Scientist: The target is an Ltp family lipoprotein from Pseudomonadota, possibly just one domain of it: MSRIDYGDISMKFMKIVVTTFLFVSASTWAGDLTGPQNNAARTAKQYLSMSGFSRDGLIQQLSSDAGDGFEISDATVAVDSLNVDWNHQAVKSAKQYLSMMGFSCKGLINQLSSSSGDQFTVEQATHGAKQSGGC

Here is the starting antibody Fv, with each chain numbered sequentially: VH: QVHLQQSGAELLRPGTSVKMSCKASGYTSTLLVIGWTKQRPGHGLEWIGDINVNDGYTNYNEKFKGKATLTADKSSSTAYMQFSSLTSEDSAIYYCARPRFISPNPVAMDYWGQGTSVTVSS VL: DIILTQDELSNPVTSGESVSISCRSSKSLLLDGGFSLLNWFLQRPGQSPQLLIYLASRRFSGVSDRFSGSGSGTDFTLEISRVKAEDVGVYYCQQYSGGLWTFGGGTKLEIK

The two are predicted to dock like this:
Amino acid sequence: MSRIDYGDISMKFMKIVVTTFLFVSASTWAGDLTGPQNNAARTAKQYLSMSGFSRDGLIQQLSSDAGDGFEISDATVAVDSLNVDWNHQAVKSAKQYLSMMGFSCKGLINQLSSSSGDQFTVEQATHGAKQSGGC
Amino acid sequence: QVHLQQSGAELLRPGTSVKMSCKASGYTSTLLVIGWTKQRPGHGLEWIGDINVNDGYTNYNEKFKGKATLTADKSSSTAYMQFSSLTSEDSAIYYCARPRFISPNPVAMDYWGQGTSVTVSS
Amino acid sequence: DIILTQDELSNPVTSGESVSISCRSSKSLLLDGGFSLLNWFLQRPGQSPQLLIYLASRRFSGVSDRFSGSGSGTDFTLEISRVKAEDVGVYYCQQYSGGLWTFGGGTKLEIK
Repeated sequence: MSRIDYGDISMKFMKIVVTTFLFVSASTWAGDLTGPQNNAARTAKQYLSMSGFSRDGLIQQLSSDAGDGFEISDATVAVDSLNVDWNHQAVKSAKQYLSMMGFSCKGLINQLSSSSGDQFTVEQATHGAKQSGGC
Repeated sequence: QVHLQQSGAELLRPGTSVKMSCKASGYTSTLLVIGWTKQRPGHGLEWIGDINVNDGYTNYNEKFKGKATLTADKSSSTAYMQFSSLTSEDSAIYYCARPRFISPNPVAMDYWGQGTSVTVSS
Repeated sequence: DIILTQDELSNPVTSGESVSISCRSSKSLLLDGGFSLLNWFLQRPGQSPQLLIYLASRRFSGVSDRFSGSGSGTDFTLEISRVKAEDVGVYYCQQYSGGLWTFGGGTKLEIK
């Protein structure tokens, strides 16, 4: 067992790993975003203004090579910091689909909830399809 | 990896019809929309229309309504385009392409077929 | 209908130089959130078009960082740094609006 005074080292120096983890974790958990996380959050807001997104779809768009290239951990923290109403996003996406093309109720739910599609949960996709008039 | 394979070159006479195909592979259960473009020699690209392969829903450039007919076979993941009443103006390379969607908006055509050359000669 | 206008390059480009290709839209391509729906493609001789840039400035997967897109609303630029022989071809801009896709007339890049 390390005797290096975990309490004191944590309070005074938390030098290498422990100090870094504690400060980073505390800042992040207290709602402070890092520079990259703030940039990801601003970009996330821009996407949400343009289109409906699921949580996982937005994280993927922000972090993918074909997207914005943020680190997935930064994109995740950023998206979660926005407190988005994902049910409302599902309604927005469903309405946008129905404005462009025809869908059966089942087809719309499948597109909204598919892991290769929009990645809403089945519950969110069902809500979106019903509230948009697609079901 | 998504791949779009188009049917072979066609040599046709004026007044006839042609039907060309675009087969998609590398898909899972996702939205499959196939768009079609025309490129005459020495000219740019011109969008013709698109079709949702899963349900047959179509959108057309008004210029091509009545000229082009888009159909699809969901079971084979294949889109078809038929041109009627061919003229020399229809001599072109025809590409199929997939629109990329950023939930749910199409933003760009990210995968393209190799093209089908159509030559209409009298 | 939206018209996309691309200028010709006045001269063939020397390998290793940088080049800018313009695209102007007859109407604003601005989307909510500050994006502009303007795409760039390269069509190499004898090949299908390939996507380079989407939403005015986003590089597609696998596209070299020598390509960059900029602009908003009606005026857009594709910048190609350190031009190589493999960059020869025709560059097209493209937009989507109201269910319609339209392309610019193309800008040919040649190397001397």

Colleague: All the structures and changes in binding we discuss are predictions rather than measurements.

Scientist: What does heavy Pro104 to Leu do, in CDR-H3?

Colleague: The design ranks lower than the starting antibody. Leucine meets the same helical target residues as proline, Ser93, Gln96 and Tyr97, while light Tyr54 loses touch with target Ala66. The extra bulk finds no new partner, which suggests limited room.

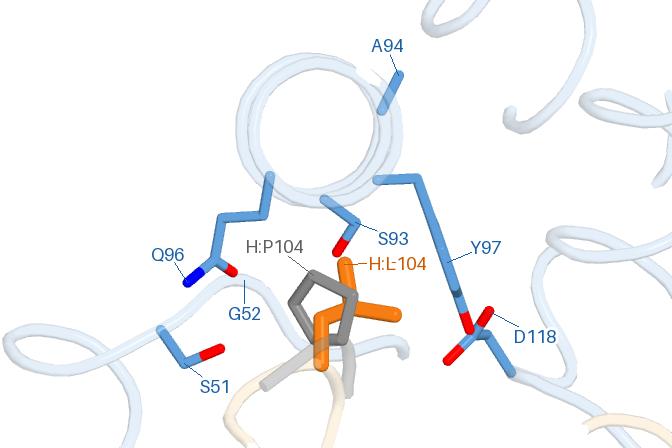
Heavy Pro104 to Leu near target Ser93, Gln96 and Tyr97, with the old side chain gray, the new one orange and the target blue. Here and below, any dashes link polar atoms that lie close in one sampled model; only those that persist from model to model count as bonds in the text.

Scientist: And light Gly99 to Asn, in CDR-L3?

Colleague: Predicted binding is essentially unchanged, so the starting antibody remains the baseline. Glycine has no steady contact with the target, and asparagine only grazes target Met100. Elsewhere, heavy Ile102 loses its contact with target Gln61.

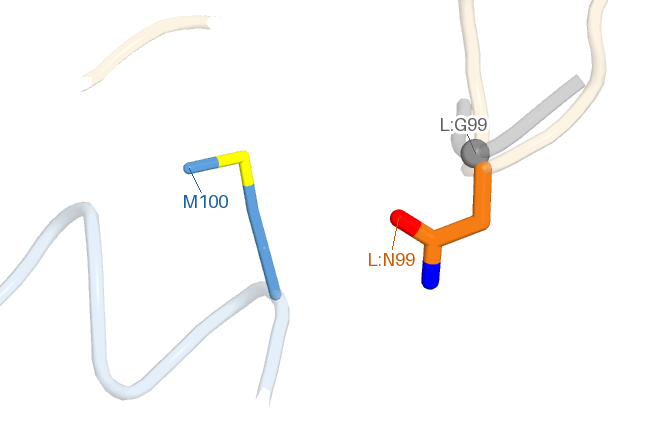
Light Gly99 to Asn, shown with target Met100.

Scientist: What about heavy Pro104 to Ala?

Colleague: This design ranks higher and becomes the baseline. Alanine still rests against target Gln96 and Tyr97 but lets go of Ser93. Heavy Tyr57 now reaches target Met100 and heavy Ile102 reaches target Tyr47, although heavy Leu31 parts from target Gln111 and light Tyr54 from target Ala66. A smaller residue without proline's ring may let the loop settle more comfortably.

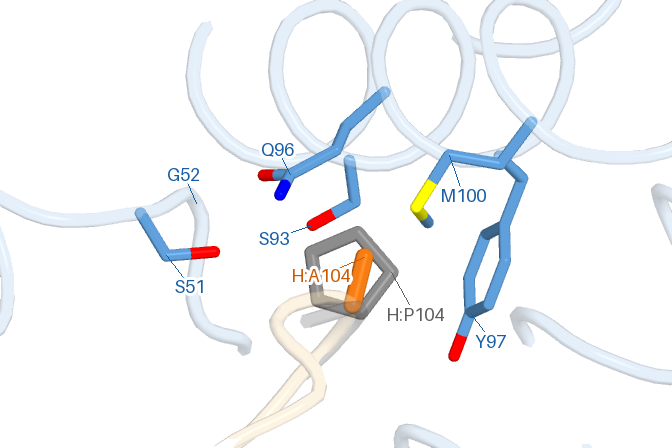
Heavy Pro104 to Ala beside target Ser93, Gln96 and Tyr97.

Scientist: Over in CDR-L1, how does light Phe35 to Arg fare?

Colleague: Predicted binding is sharply reduced. The phenylalanine ring lies across Gln46, Tyr47 and Met50 on a target helix. Arginine trades all of that for a hydrogen bond to Gln46, and the backbone of light Gly33 loses its own bond to that glutamine. A flexible, charged side chain seems a poor cover for this largely nonpolar patch.

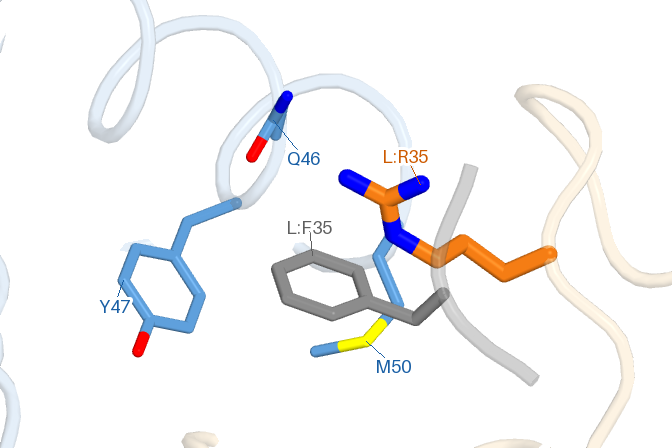
Light Phe35 to Arg, with target Gln46, Tyr47 and Met50.

Scientist: And light Phe35 to Ile?

Colleague: It ranks far below the baseline. Isoleucine keeps target Gln46 and Met50 but misses Tyr47. Light Leu55 picks up target Met50, yet heavy Ser103 and Asn105 lose their hydrogen bonds to target Ser51, and light Gly33 loses its bond to target Gln46. Being hydrophobic is apparently not enough, so shape probably matters too.

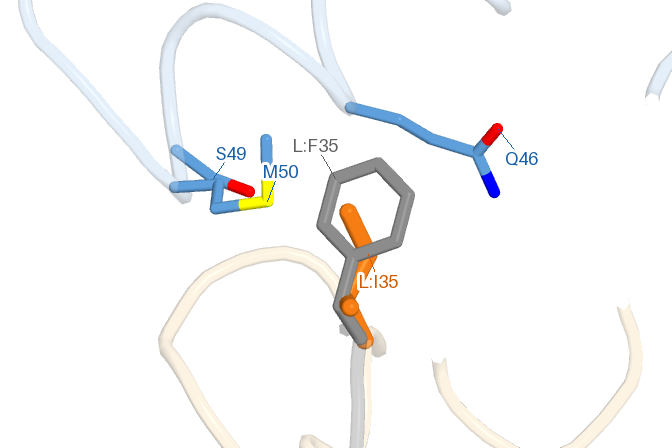
Light Phe35 to Ile near target Gln46, Ser49 and Met50, with the old binder overlaid on the new pose.

Scientist: What happens with heavy Ser103 to Ile, in CDR-H3?

Colleague: Predicted binding is reduced. Serine hydrogen-bonds to target Ser51 and the backbone of Gly52, and touches Phe53. Isoleucine gives up those bonds, contacts target Gly52, Phe53, Ser93 and Asp118, and bonds to Tyr97 through its backbone. Heavy Leu31 regains target Gln111, but other contacts go, including heavy Ile102 with target Tyr47. A bulky, greasy group may crowd this partly polar spot.

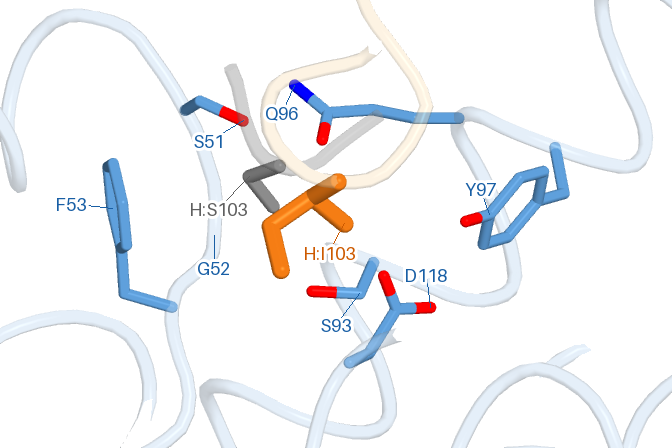
Heavy Ser103 to Ile among target Ser51, Gly52, Phe53, Ser93 and Asp118.

Scientist: Along the same loop, what about heavy Pro106 to Leu?

Colleague: That design ranks lower. Proline sits against target Met100, whereas leucine meets target Met50 instead. Heavy Phe101 picks up Met100, but heavy Tyr57 loses it, and heavy Ile102 comes away from target Tyr47 and Met50. The reshuffling suggests that this proline helps hold the loop in a useful shape.

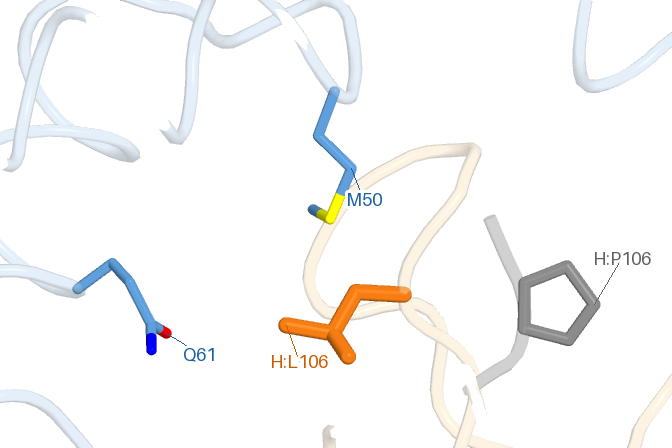
Heavy Pro106 to Leu near target Met50 and Gln61, with the old binder overlaid on the new pose.

Scientist: How does light Phe35 to Leu compare with the baseline?

Colleague: Predicted binding is reduced, though less severely than with arginine or isoleucine. Leucine holds on to target Gln46 and Tyr47 but loses Met50. Heavy Asp55 gains a hydrogen bond to the backbone of target Gly102, while heavy Asn105 loses its bond to target Ser51. Neither leucine nor isoleucine seems broad enough to span what the ring covers.

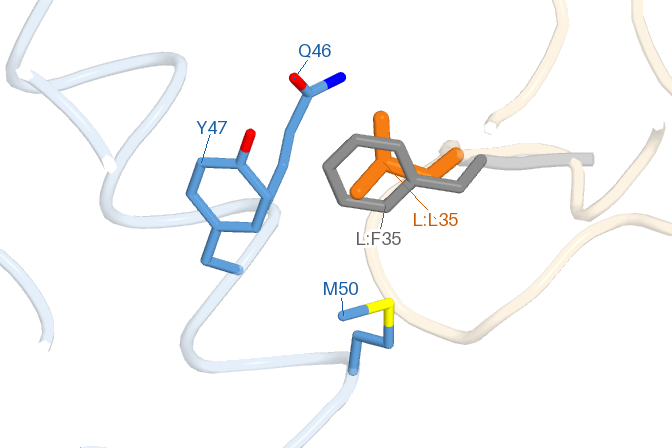
Light Phe35 to Leu, with target Gln46, Tyr47 and Met50.

Scientist: What does heavy Ala104 to Val give?

Colleague: A much lower ranking. Valine adds target Ser93 and Met100 to alanine's partners, Gln96 and Tyr97, but heavy Thr30 separates from target Ser116 and heavy Leu31 from target Met101. Touching more of the target need not mean fitting better: branching so close to the backbone probably crowds the helix.

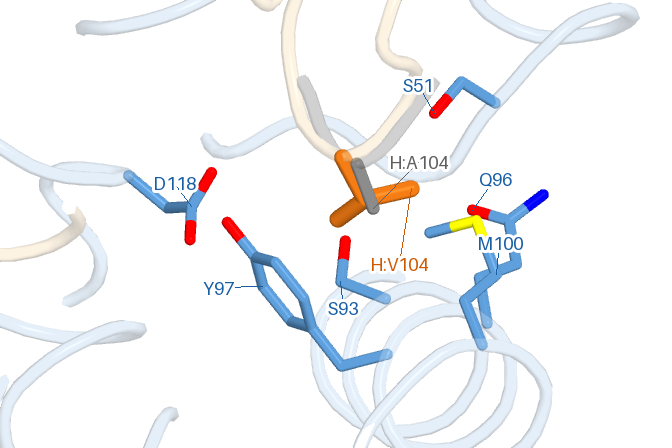
Heavy Ala104 to Val beside target Ser93, Gln96, Tyr97 and Met100.

Scientist: And light Phe35 to Trp?

Colleague: It ranks about level with the baseline, which keeps phenylalanine. Tryptophan covers the same target residues, Gln46, Tyr47 and Met50. Of the replacements here, only this aromatic one holds its ground, which suggests that a broad, flat face is what counts.

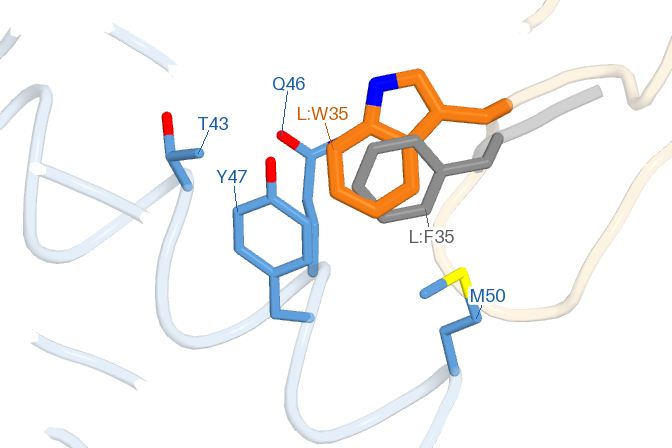
Light Phe35 to Trp, with target Thr43, Gln46, Tyr47 and Met50.

Scientist: Also in CDR-L1, what about light Asp32 to Phe?

Colleague: Predicted binding is greatly reduced. Both side chains lie against target Ser49, so the contacts do not explain the drop. One possibility is that a large hydrophobic ring is left exposed where aspartate sits comfortably in water.

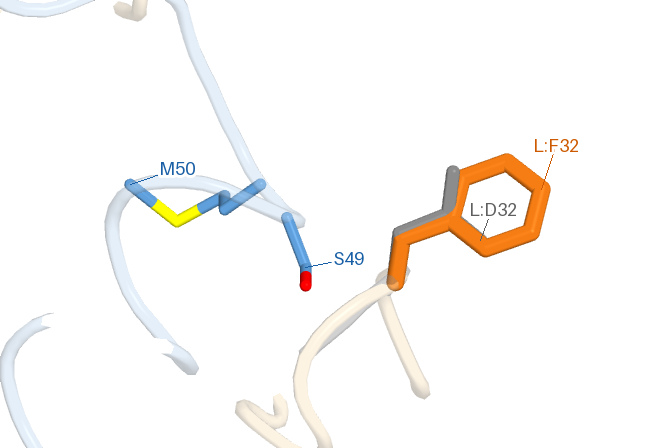
Light Asp32 to Phe near target Ser49 and Met50.

Scientist: What if heavy Asp55 to Leu, in CDR-H2, is combined with light Gly99 to Asn?

Colleague: Predicted binding is improved, and both mutations enter the baseline. Aspartate only skims target Gly102 and Phe103, whereas leucine nestles against Met101 and Phe103, a natural match for those nonpolar loop residues. Light Asn99 hydrogen-bonds to the backbone of target Ser99, which glycine does not, while heavy Thr30 loses target Ser116. The asparagine alone makes little difference on the starting antibody, which hints at the leucine. But leucine is never tried alone and the asparagine's bond is new, so the credit stays with the pair.

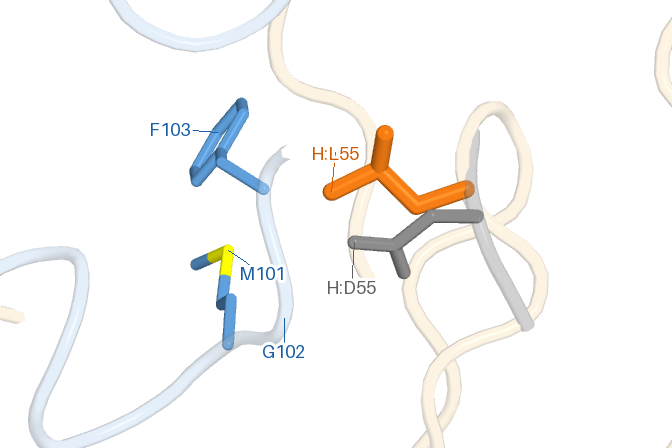
Heavy Asp55 to Leu beside target Met101, Gly102 and Phe103.

Scientist: On that baseline, how does heavy Ala104 to Ile do?

Colleague: The design ranks far lower. Isoleucine keeps target Gln96 and Tyr97 and extends to Met100, but heavy Tyr57 and Pro106 both lose that methionine, and heavy Phe101 loses target Met101. As with valine, a branched side chain seems to gain contact at other residues' expense.

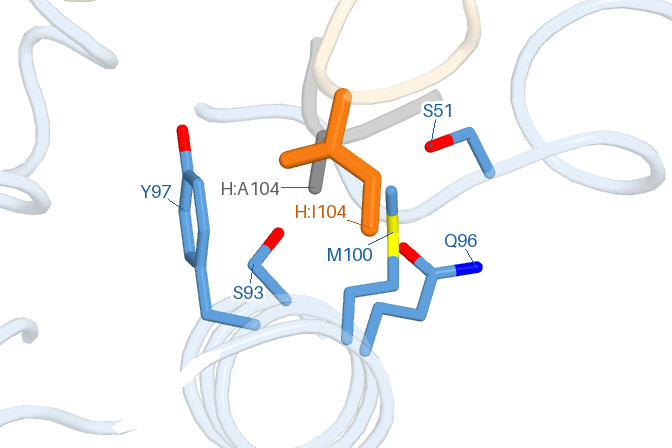
Heavy Ala104 to Ile beside target Gln96, Tyr97 and Met100.

Scientist: And heavy Ser103 to Gly?

Colleague: It ranks higher, so glycine is carried forward. Serine's hydrogen bonds to target Ser51 and Gly52 disappear, and glycine only brushes those residues, along with Phe53, Tyr97 and Asp118. Heavy Asn105 also loses its bond to target Ser51, and heavy Tyr57 leaves target Met100. However, heavy Thr30 returns to target Ser116 with a bond between their backbones, and heavy Asn52 meets target Met101. Taken with the isoleucine result, this suggests that room or backbone freedom matters more here than serine's bonds.

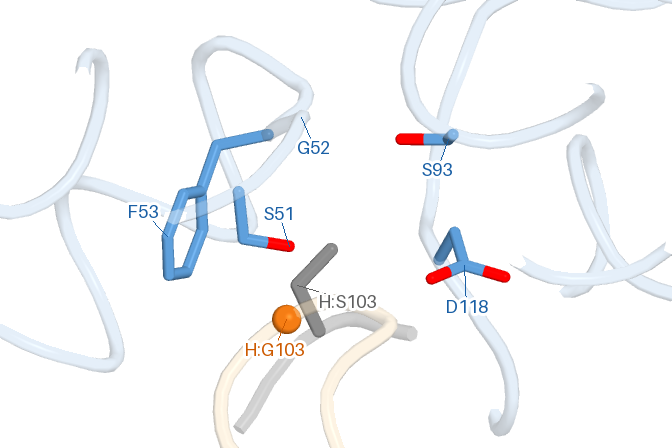
Heavy Ser103 to Gly among target Ser51, Gly52, Phe53 and Asp118.

Scientist: In CDR-H1, what does heavy Thr30 to Tyr do?

Colleague: Predicted binding is about the same, and threonine stays. It hydrogen-bonds to target Gln111 and holds Ser116 through both side-chain contact and that backbone bond. Tyrosine instead leans on target Asn110 and Gln111, while heavy Phe101 loses target Met101. This looks like a roughly even trade of polar bonds for surface contact.

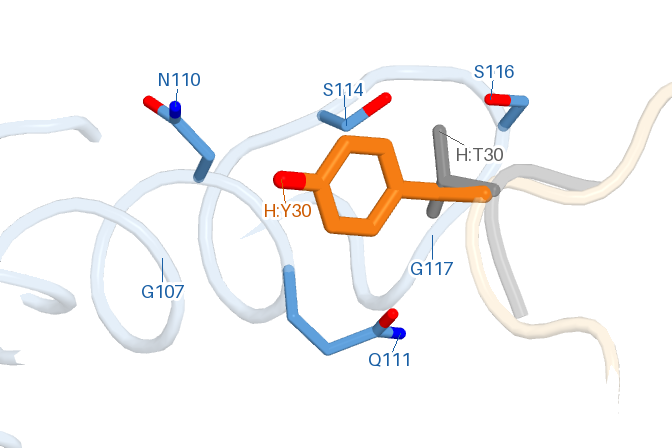
Heavy Thr30 to Tyr near target Asn110, Gln111 and Ser116.

Scientist: What about heavy Asn105 to Val, in CDR-H3?

Colleague: Predicted binding is improved, and the mutation is kept. Asparagine hydrogen-bonds to target Gln96 and the backbone of Met50, whereas valine fits against Met50 and Ser51. Heavy Tyr57 recovers target Met100, though heavy Phe101 loses target Met101. A compact nonpolar group may suit the methionine better, since polar bonds must first repay the cost of shedding water.

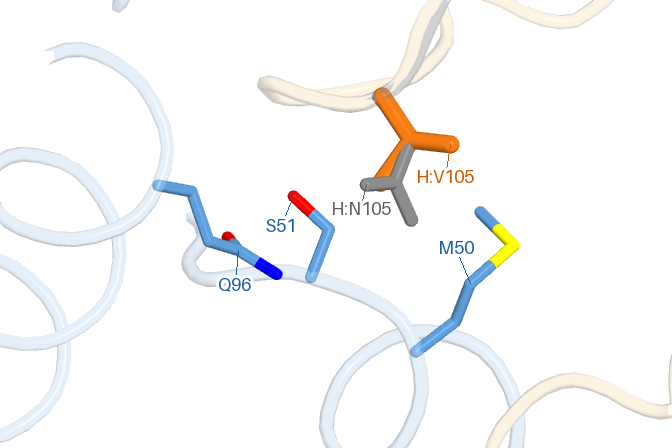
Heavy Asn105 to Val, with target Met50, Ser51 and Gln96.

Scientist: Which design is best overall?

Colleague: That last one, which ranks far above the start and has a confidently predicted interface. It carries heavy Asp55 to Leu, Ser103 to Gly, Pro104 to Ala and Asn105 to Val, plus light Gly99 to Asn: VH: QVHLQQSGAELLRPGTSVKMSCKASGYTSTLLVIGWTKQRPGHGLEWIGDINVNLGYTNYNEKFKGKATLTADKSSSTAYMQFSSLTSEDSAIYYCARPRFIGAVPVAMDYWGQGTSVTVSS VL: DIILTQDELSNPVTSGESVSISCRSSKSLLLDGGFSLLNWFLQRPGQSPQLLIYLASRRFSGVSDRFSGSGSGTDFTLEISRVKAEDVGVYYCQQYSGNLWTFGGGTKLEIK

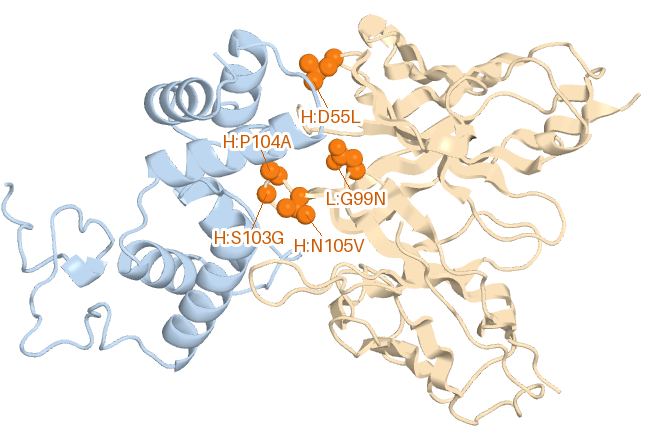
The final complex, with the target pale blue, the binder pale orange and the side chains that differ from the start as orange spheres.

Scientist: So what does this target want from a binder?

Colleague: The predictions favor nonpolar cover for two patches. Around target Tyr47 and Met50, that means an aromatic ring at light 35, supported by light Leu31, heavy Ile102 and a compact hydrophobic residue such as valine at heavy 105. Around target Met100, Met101 and Phe103, it means heavy Pro106, Tyr57 and Leu55, the last favored together with light Asn99.

Between those patches, they favor very small residues in CDR-H3: glycine at heavy 103 and alanine at heavy 104. The model also retains polar links from light Gly33 to target Gln46 and heavy Thr30 to target Gln111, and a salt bridge from light Arg58 to target Asp68. Only the threonine among these is varied, and it appears replaceable.

The predictions argue against bulky or branched side chains at heavy 103 and 104, leucine in place of heavy Pro106, charged or aliphatic replacements for light Phe35, and phenylalanine in place of light Asp32.